Substitutions in a minibinder against a Bacteroidota sensor of ECF-type sigma factor

The target is the sensor of ECF-type sigma factor from Bacteroidota.

Target sequence: MRKILHILFIFLIYFNSGNLNAQGNKDKVEEMRVSFINKKLSLSANESQKFWPVYNEYNDKVKALRRNLRKNIRKAPENLSETEAEELYQLDIKTKQAEAELHSVYSEKIKTIIGAKKIIILRAAEEEFKQKVLDSIKGKE

Starting binder sequence: SLEAEIKKELEMRLGFASEHITPKMRRESLELIAELLELTRKDPQDPRVPERYQEIAFLLDFFADSP

Structure prediction before any mutation:
Amino acid sequence: MRKILHILFIFLIYFNSGNLNAQGNKDKVEEMRVSFINKKLSLSANESQKFWPVYNEYNDKVKALRRNLRKNIRKAPENLSETEAEELYQLDIKTKQAEAELHSVYSEKIKTIIGAKKIIILRAAEEEFKQKVLDSIKGKE
Amino acid sequence: SLEAEIKKELEMRLGFASEHITPKMRRESLELIAELLELTRKDPQDPRVPERYQEIAFLLDFFADSP
């Protein structure tokens, strides 16, 4: 009984938390991301107004692709049948191909707004921001 | 055990995310998740337990889904 309750709880974690605390953390992290990236790129008000709608559209599409892949990861690898492994293998390949296409299309759009130099800075800033979020969570405990 | 099975599934999910997180961030995320689960195992009645599960869910979503 307790094992079933733990599995259901973790399952809910994987698929989505509608919890107000989970939503509050997402909103706070988004505010941090906007502030951090605006500073790293030295975006003007005009650049920021044009950049953020396009960059957010890209992020939303990538998140949707990755969420779809994640929904299909339900077992440790040793517990997959060969058929299940083949389906996940193909989905992973298709997901990565779609992400690369999105990256190419949206990088070109963003380049017209901020230029190639700031795109390179953006890639480094994205990695740095992820580390800062991880460090912030580690500091809470 | 159930906890070990959950950890293996999480490792698989983060492995599929390896192209957009560094090996260092992947390792630190798994270590933090393991720490949060251990704190919860030691005191399941701690009022912070719901927040710890929310933090685990956030970590998985953020690092698995975010570009």

All structures and changes in binding described here are predicted, not measured.

The first variant combines I6→Y in binder helix 1 with L60→F in helix 3, where neither original residue has a steady target contact. If both are applied, predicted binding stays flat, and the starting design remains the incumbent. Y6 lies against target I10 and Y14, and F60 against target R70, but the binder's R13 leaves R70, so gains and losses may cancel.

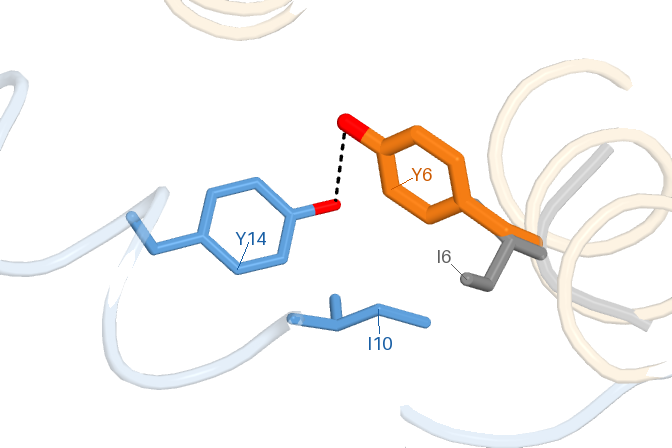
I6→Y, with the old side chain in gray, the new one in orange, and target I10 and Y14 in blue. Throughout, dashed lines are the polar contacts of just the one model drawn; a bond that most other predictions lack is treated as absent in the text.

L60→P alone replaces the same noncontacting leucine. This variant is modelled as a far worse binder than the incumbent and is discarded. It cannot be placed reliably on the target. Proline lacks a backbone amide hydrogen and probably disrupts helix 3, which phenylalanine can leave intact.

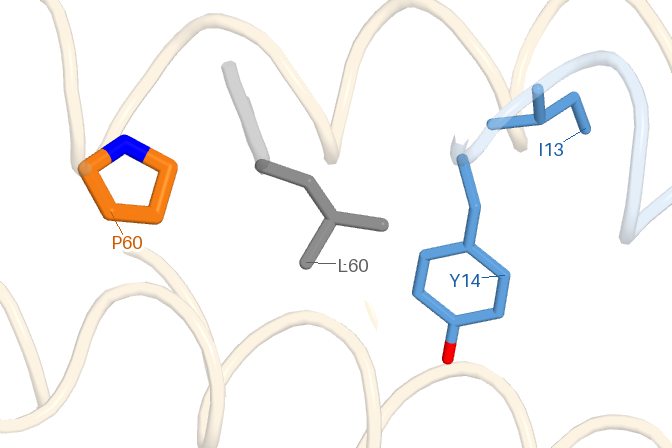
L60→P, laid onto the earlier design's pose, with target I13 and Y14.

L10→M changes a helix 1 residue with no regular partner on the target. With this substitution, affinity is expected to stay put, and leucine is retained. Methionine finds no partner either. The binder shifts, trading a salt bridge from its K8 to target E78 for one from its E19 to target K96, apparently an even exchange.

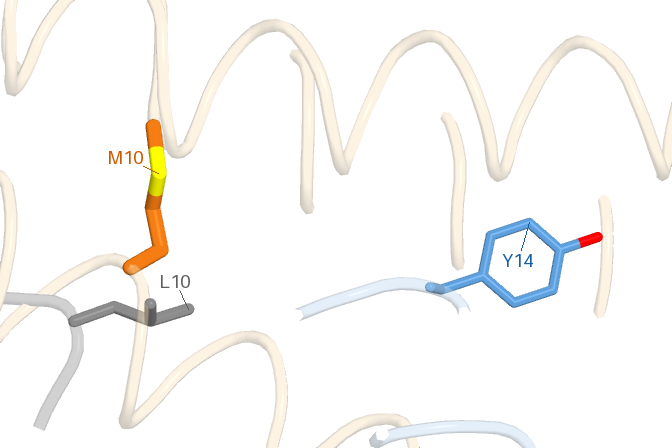
L10→M, shown with target Y14.

H20→Q alters a binder loop residue that rests on and hydrogen bonds to target R66, and makes a backbone hydrogen bond with target K130. If it is applied, computed binding holds level, so histidine stays. Glutamine loses the bond to R66 but preserves the packing and backbone bond, which may be sufficient here.

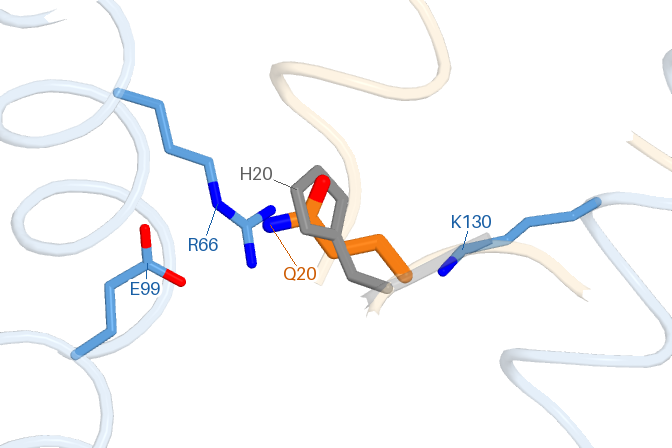
H20→Q with target R66, E99 and K130.

K8→Y replaces a helix 1 lysine that touches target A76 and pairs with target E78. The variant is predicted to bind about as well as the incumbent and is not adopted. Tyrosine hydrogen bonds to the A76 backbone and lies against target A76 and P77, plausibly compensating for the lost salt bridge.

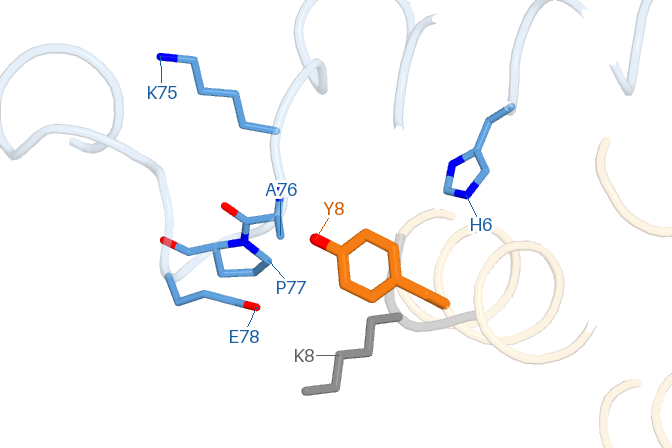
K8→Y with target A76, P77 and E78.

Y53→F and D65→W come together in helix 3, where Y53 contacts target F9 and I10, and D65 touches target K63 and forms a salt bridge with target R70. With both substitutions, affinity is expected to change little, and the incumbent stands. F53 meets target I7 and F11, while W65 rests on R70 without a complementary charge. The substitutions could each be neutral or could offset one another.

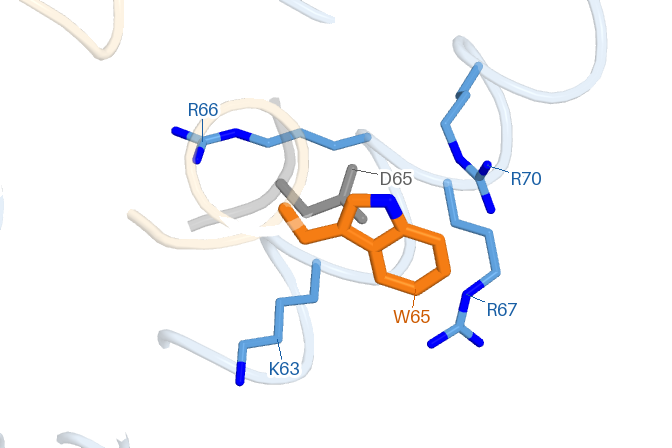
D65→W with target K63, R66, R67 and R70.

E55→D shortens an acidic side chain in helix 3 that sits near the like charge of target E141. If it is applied, predicted binding goes up, and the variant becomes the incumbent. D55 lies against target I137 and K140 and forms a salt bridge with K140, as does the binder's E51. The shorter side chain appears to exchange repulsion for attraction while keeping its own charge.

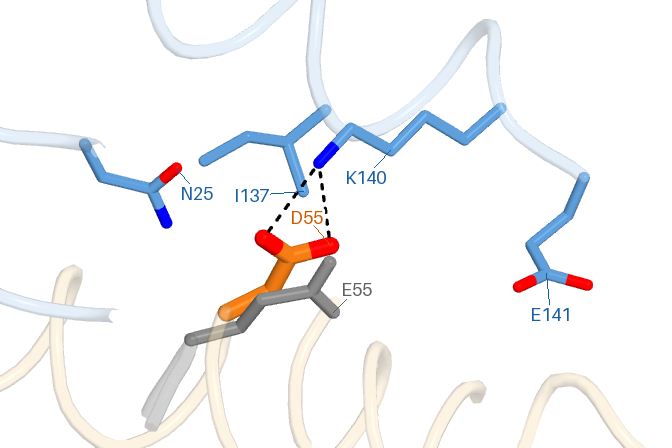
E55→D with target N25, I137, K140 and E141.

E35→R in helix 2 is paired with Q54→A in helix 3. E35 has no persistent contact, and Q54 only grazes target G18 and N21. The variant is modelled as a better binder than the incumbent, and both substitutions are carried forward. R35 brushes target K138 and A54 brushes target N25, too lightly to explain the gain. Alanine's preference for helices may help, but neither substitution can be credited separately.

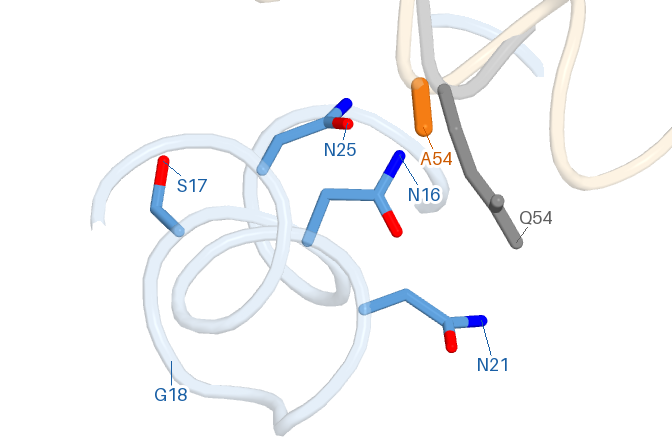
Q54→A with target G18, N21 and N25.

Y53→F is next made alone, on a helix 3 tyrosine that now only skims target L12. With this substitution, affinity is expected to increase greatly, and the variant becomes the incumbent. F53 has no steady target contact, but the binder repositions: its F16 meets target R70, its T22 and M25 meet target E127, and its R13 leaves the like charge of R70. Removing the hydroxyl may act indirectly through helix packing. Earlier, D65→W or the different background could have masked this effect.

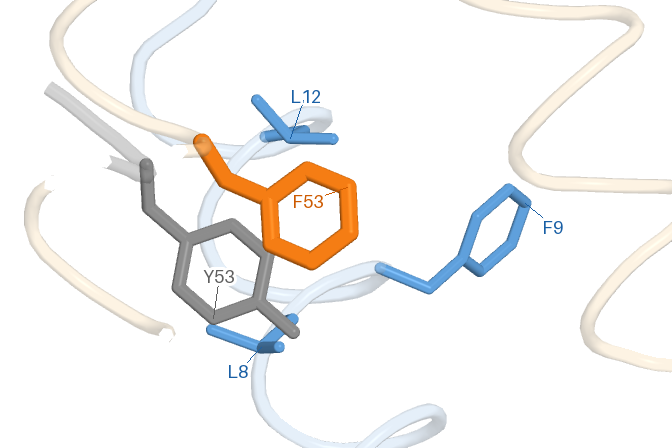
Y53→F with target L8, F9 and L12.

L10→Y returns to the helix 1 leucine, which still lacks a target partner. If it is applied, computed binding goes down, and the variant is dropped. Tyrosine also makes no lasting contact, while binder F16, E28 and L59 lose their packing with target R70, L134 and V133, respectively. A bulky ring may be harder to accommodate than the flexible methionine tolerated earlier.

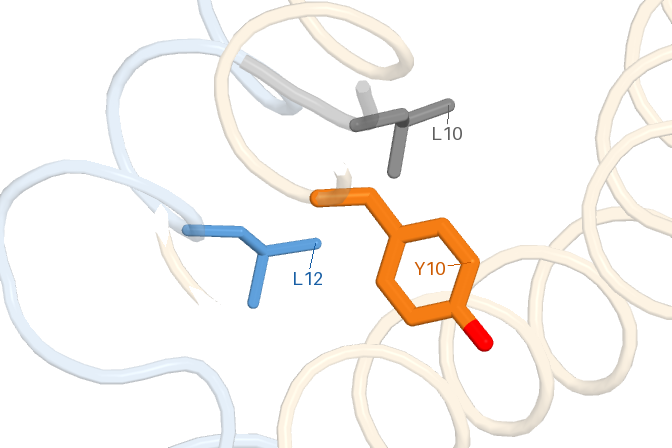
L10→Y, shown with target L12.

E19→Y and Q45→L both fall in binder loops. E19 pairs with target K96 but lies near the like charge of target D92, and Q45 has no regular contact. The variant is predicted to be as good a binder as the incumbent, which is retained. Neither new residue engages the target, so losing an attraction and a repulsion together may leave little net change.

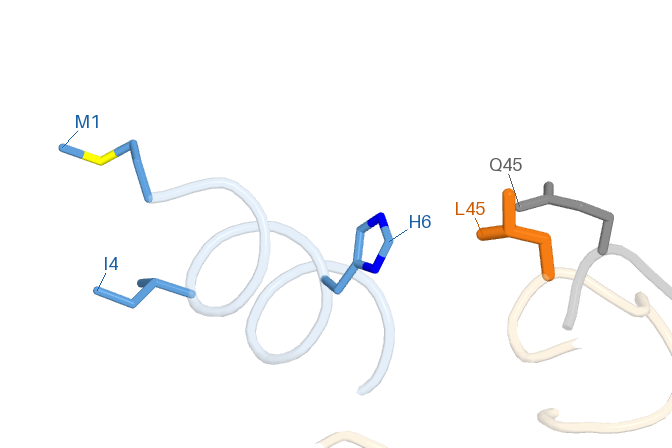
Q45→L with target M1, I4 and H6.

D55→W and D65→Q remove acidic groups from helix 3. D55 hydrogen bonds to target N25, touches I137 and pairs with K140, while D65 touches target K63 and pairs with R67 and R70. With both substitutions, affinity is expected to decrease sharply, so the aspartates stay. In a shifted pose, W55 lies against target N25, V29, I137 and K140, and Q65 hydrogen bonds with target R66 and R67. These contacts probably cannot replace the salt bridges, although each substitution's share of the loss is unknown.

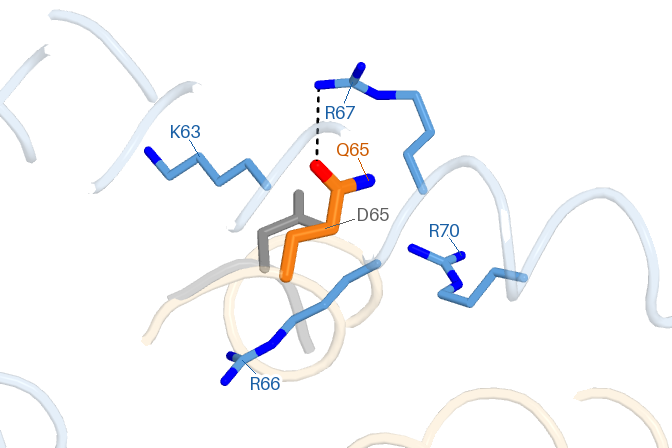
D65→Q with target K63, R66, R67 and R70.

L2→I changes a residue at the start of helix 1 that touches target H6. If it is applied, predicted binding stays flat, and leucine is kept. Isoleucine retains H6 and adds target F9 and I10, suggesting that extra hydrophobic contact at this end contributes little.

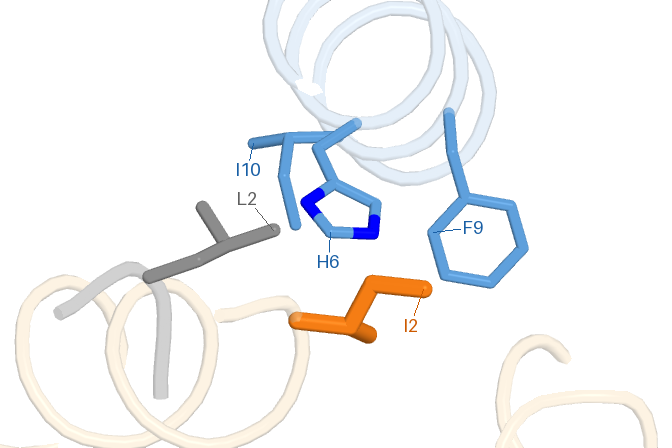
L2→I, with the old binder laid onto the new pose, and target H6, F9 and I10.

E5→A in helix 1 accompanies E28→Q in helix 2. E5 has no steady contact, whereas E28 hydrogen bonds to target Q131, rests on L134 and pairs with K138, close to the target's acidic D135. The variant is modelled as a far worse binder than the incumbent and is rejected. A5 remains without a partner, Q28 only grazes Q131 and L134, and the binder moves away from target E127. Loss of the salt bridge is a likely cause, but a contribution from E5→A cannot be excluded.

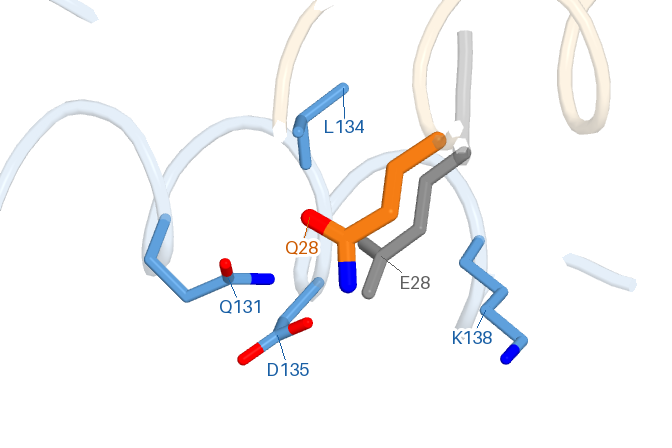
E28→Q with target Q131, L134, D135 and K138.

I21→Q places a polar side chain in the loop before helix 2, where isoleucine lightly touches target K130. With this substitution, affinity is expected to fall steeply, and the incumbent is unchanged. Q21 has no stable contact, and the pose shifts, separating binder F16, H20 and T22 from target R70, K130 and E127, respectively. Isoleucine may hold the loop in shape through hydrophobic packing within the binder.

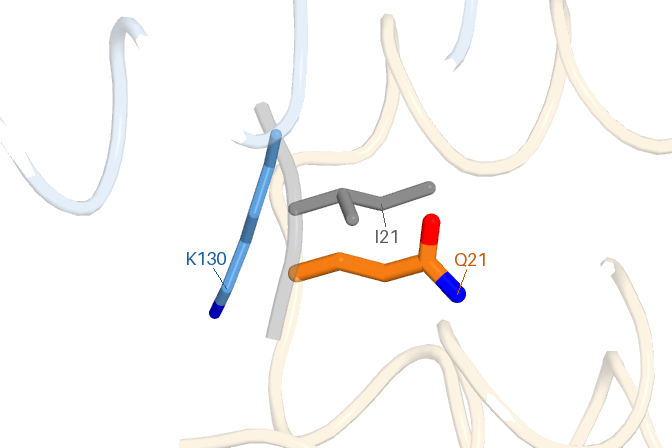
I21→Q, shown with target K130.

H20→Q is now combined with the reversion A54→Q. The loop histidine still engages target R66 and K130, and the helix 3 alanine has no steady contact. If both are applied, computed binding goes down, and neither is kept. Q20 preserves the histidine's interactions and Q54 hydrogen bonds to target N21, yet the binder shifts and its T22 and M25 leave target E127. The earlier neutrality of H20→Q points toward position 54, though that comparison involves a different background.

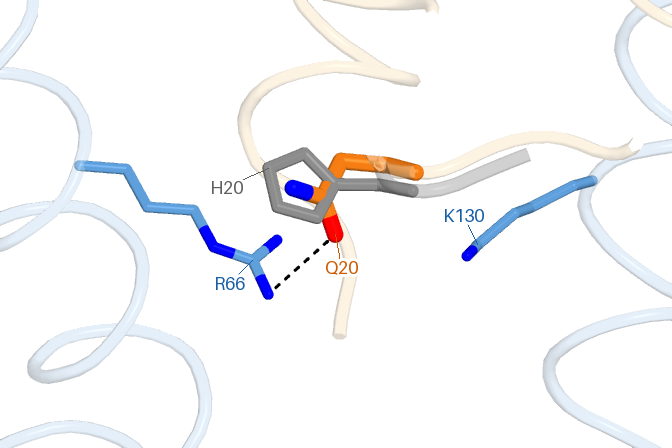
H20→Q with target R66 and K130.

F62→E replaces a helix 3 ring that sits against target V29, F129, K130 and V133. The variant is predicted to be a much worse binder than the incumbent and is set aside. In the altered pose, glutamate makes only glancing contact with target K63 and K130. The nearby lysines apparently cannot compensate for removing an aromatic group from a largely hydrophobic patch.

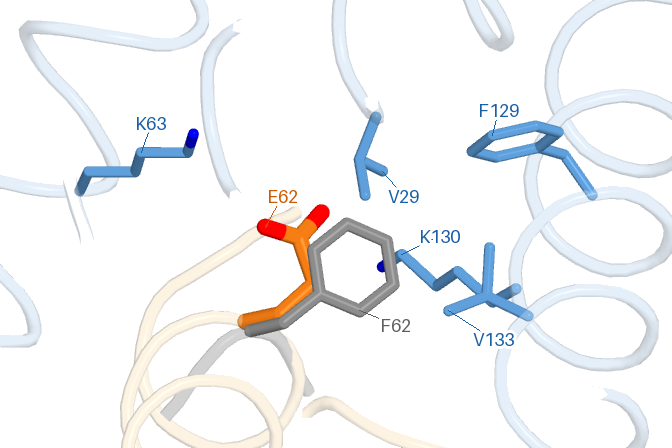
F62→E with target V29, K63, F129, K130 and V133.

I6→V shortens a helix 1 residue that now touches target F9. With this substitution, affinity is expected to stay put, and isoleucine remains. Valine just reaches target F11. Together with the neutral variant containing tyrosine here, this suggests that size matters little at position 6.

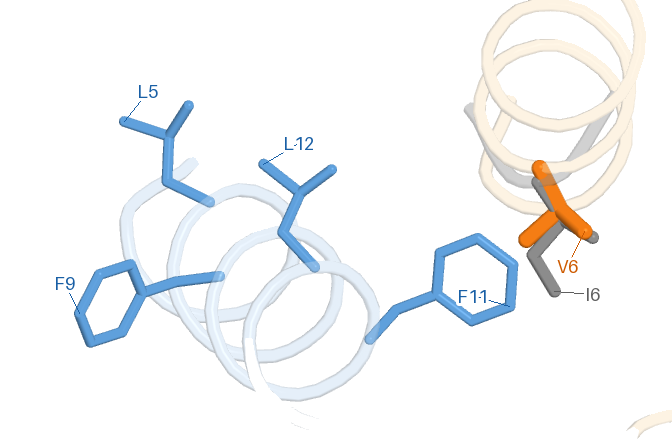
I6→V with target L5, F9, F11 and L12.

The best design overall carries E35→R, Y53→F, Q54→A and E55→D. It is predicted to bind far better than the starting design, and its interface is modelled with confidence.

Final binder sequence: SLEAEIKKELEMRLGFASEHITPKMRRESLELIARLLELTRKDPQDPRVPERFADIAFLLDFFADSP

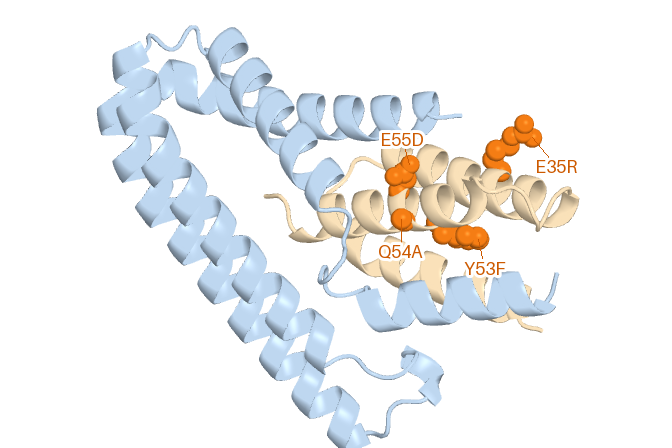
The final complex, with the target in pale blue, the binder in pale orange and side chains that differ from the start as orange spheres.

The predictions favor a binder with a hydrophobic center flanked by acidic residues. Binder F62, supported by M25, F58, L59 and F63, covers the target surface formed by V29, F129, V133, L134 and I137. Around it, the models favor a short aspartate at binder position 55 facing target K140 and, on the evidence of paired substitutions, E28 facing target K138 and D65 facing target R67 and R70. Binder position 20 accepts histidine or glutamine against target R66 and K130.

Residues with little direct contact also matter. The predictions favor isoleucine at binder position 21, phenylalanine at 53, and R35 together with A54, in a pose that sets binder F16 against target R70 and binder T22 and M25 against target E127. Added contacts at binder positions 2, 6 and 8 bring no clear predicted gain. The changes to avoid are proline at 60, glutamate at 62, glutamine at 21, tyrosine at 10, and the combinations that remove the charges at 5 and 28 or at 55 and 65.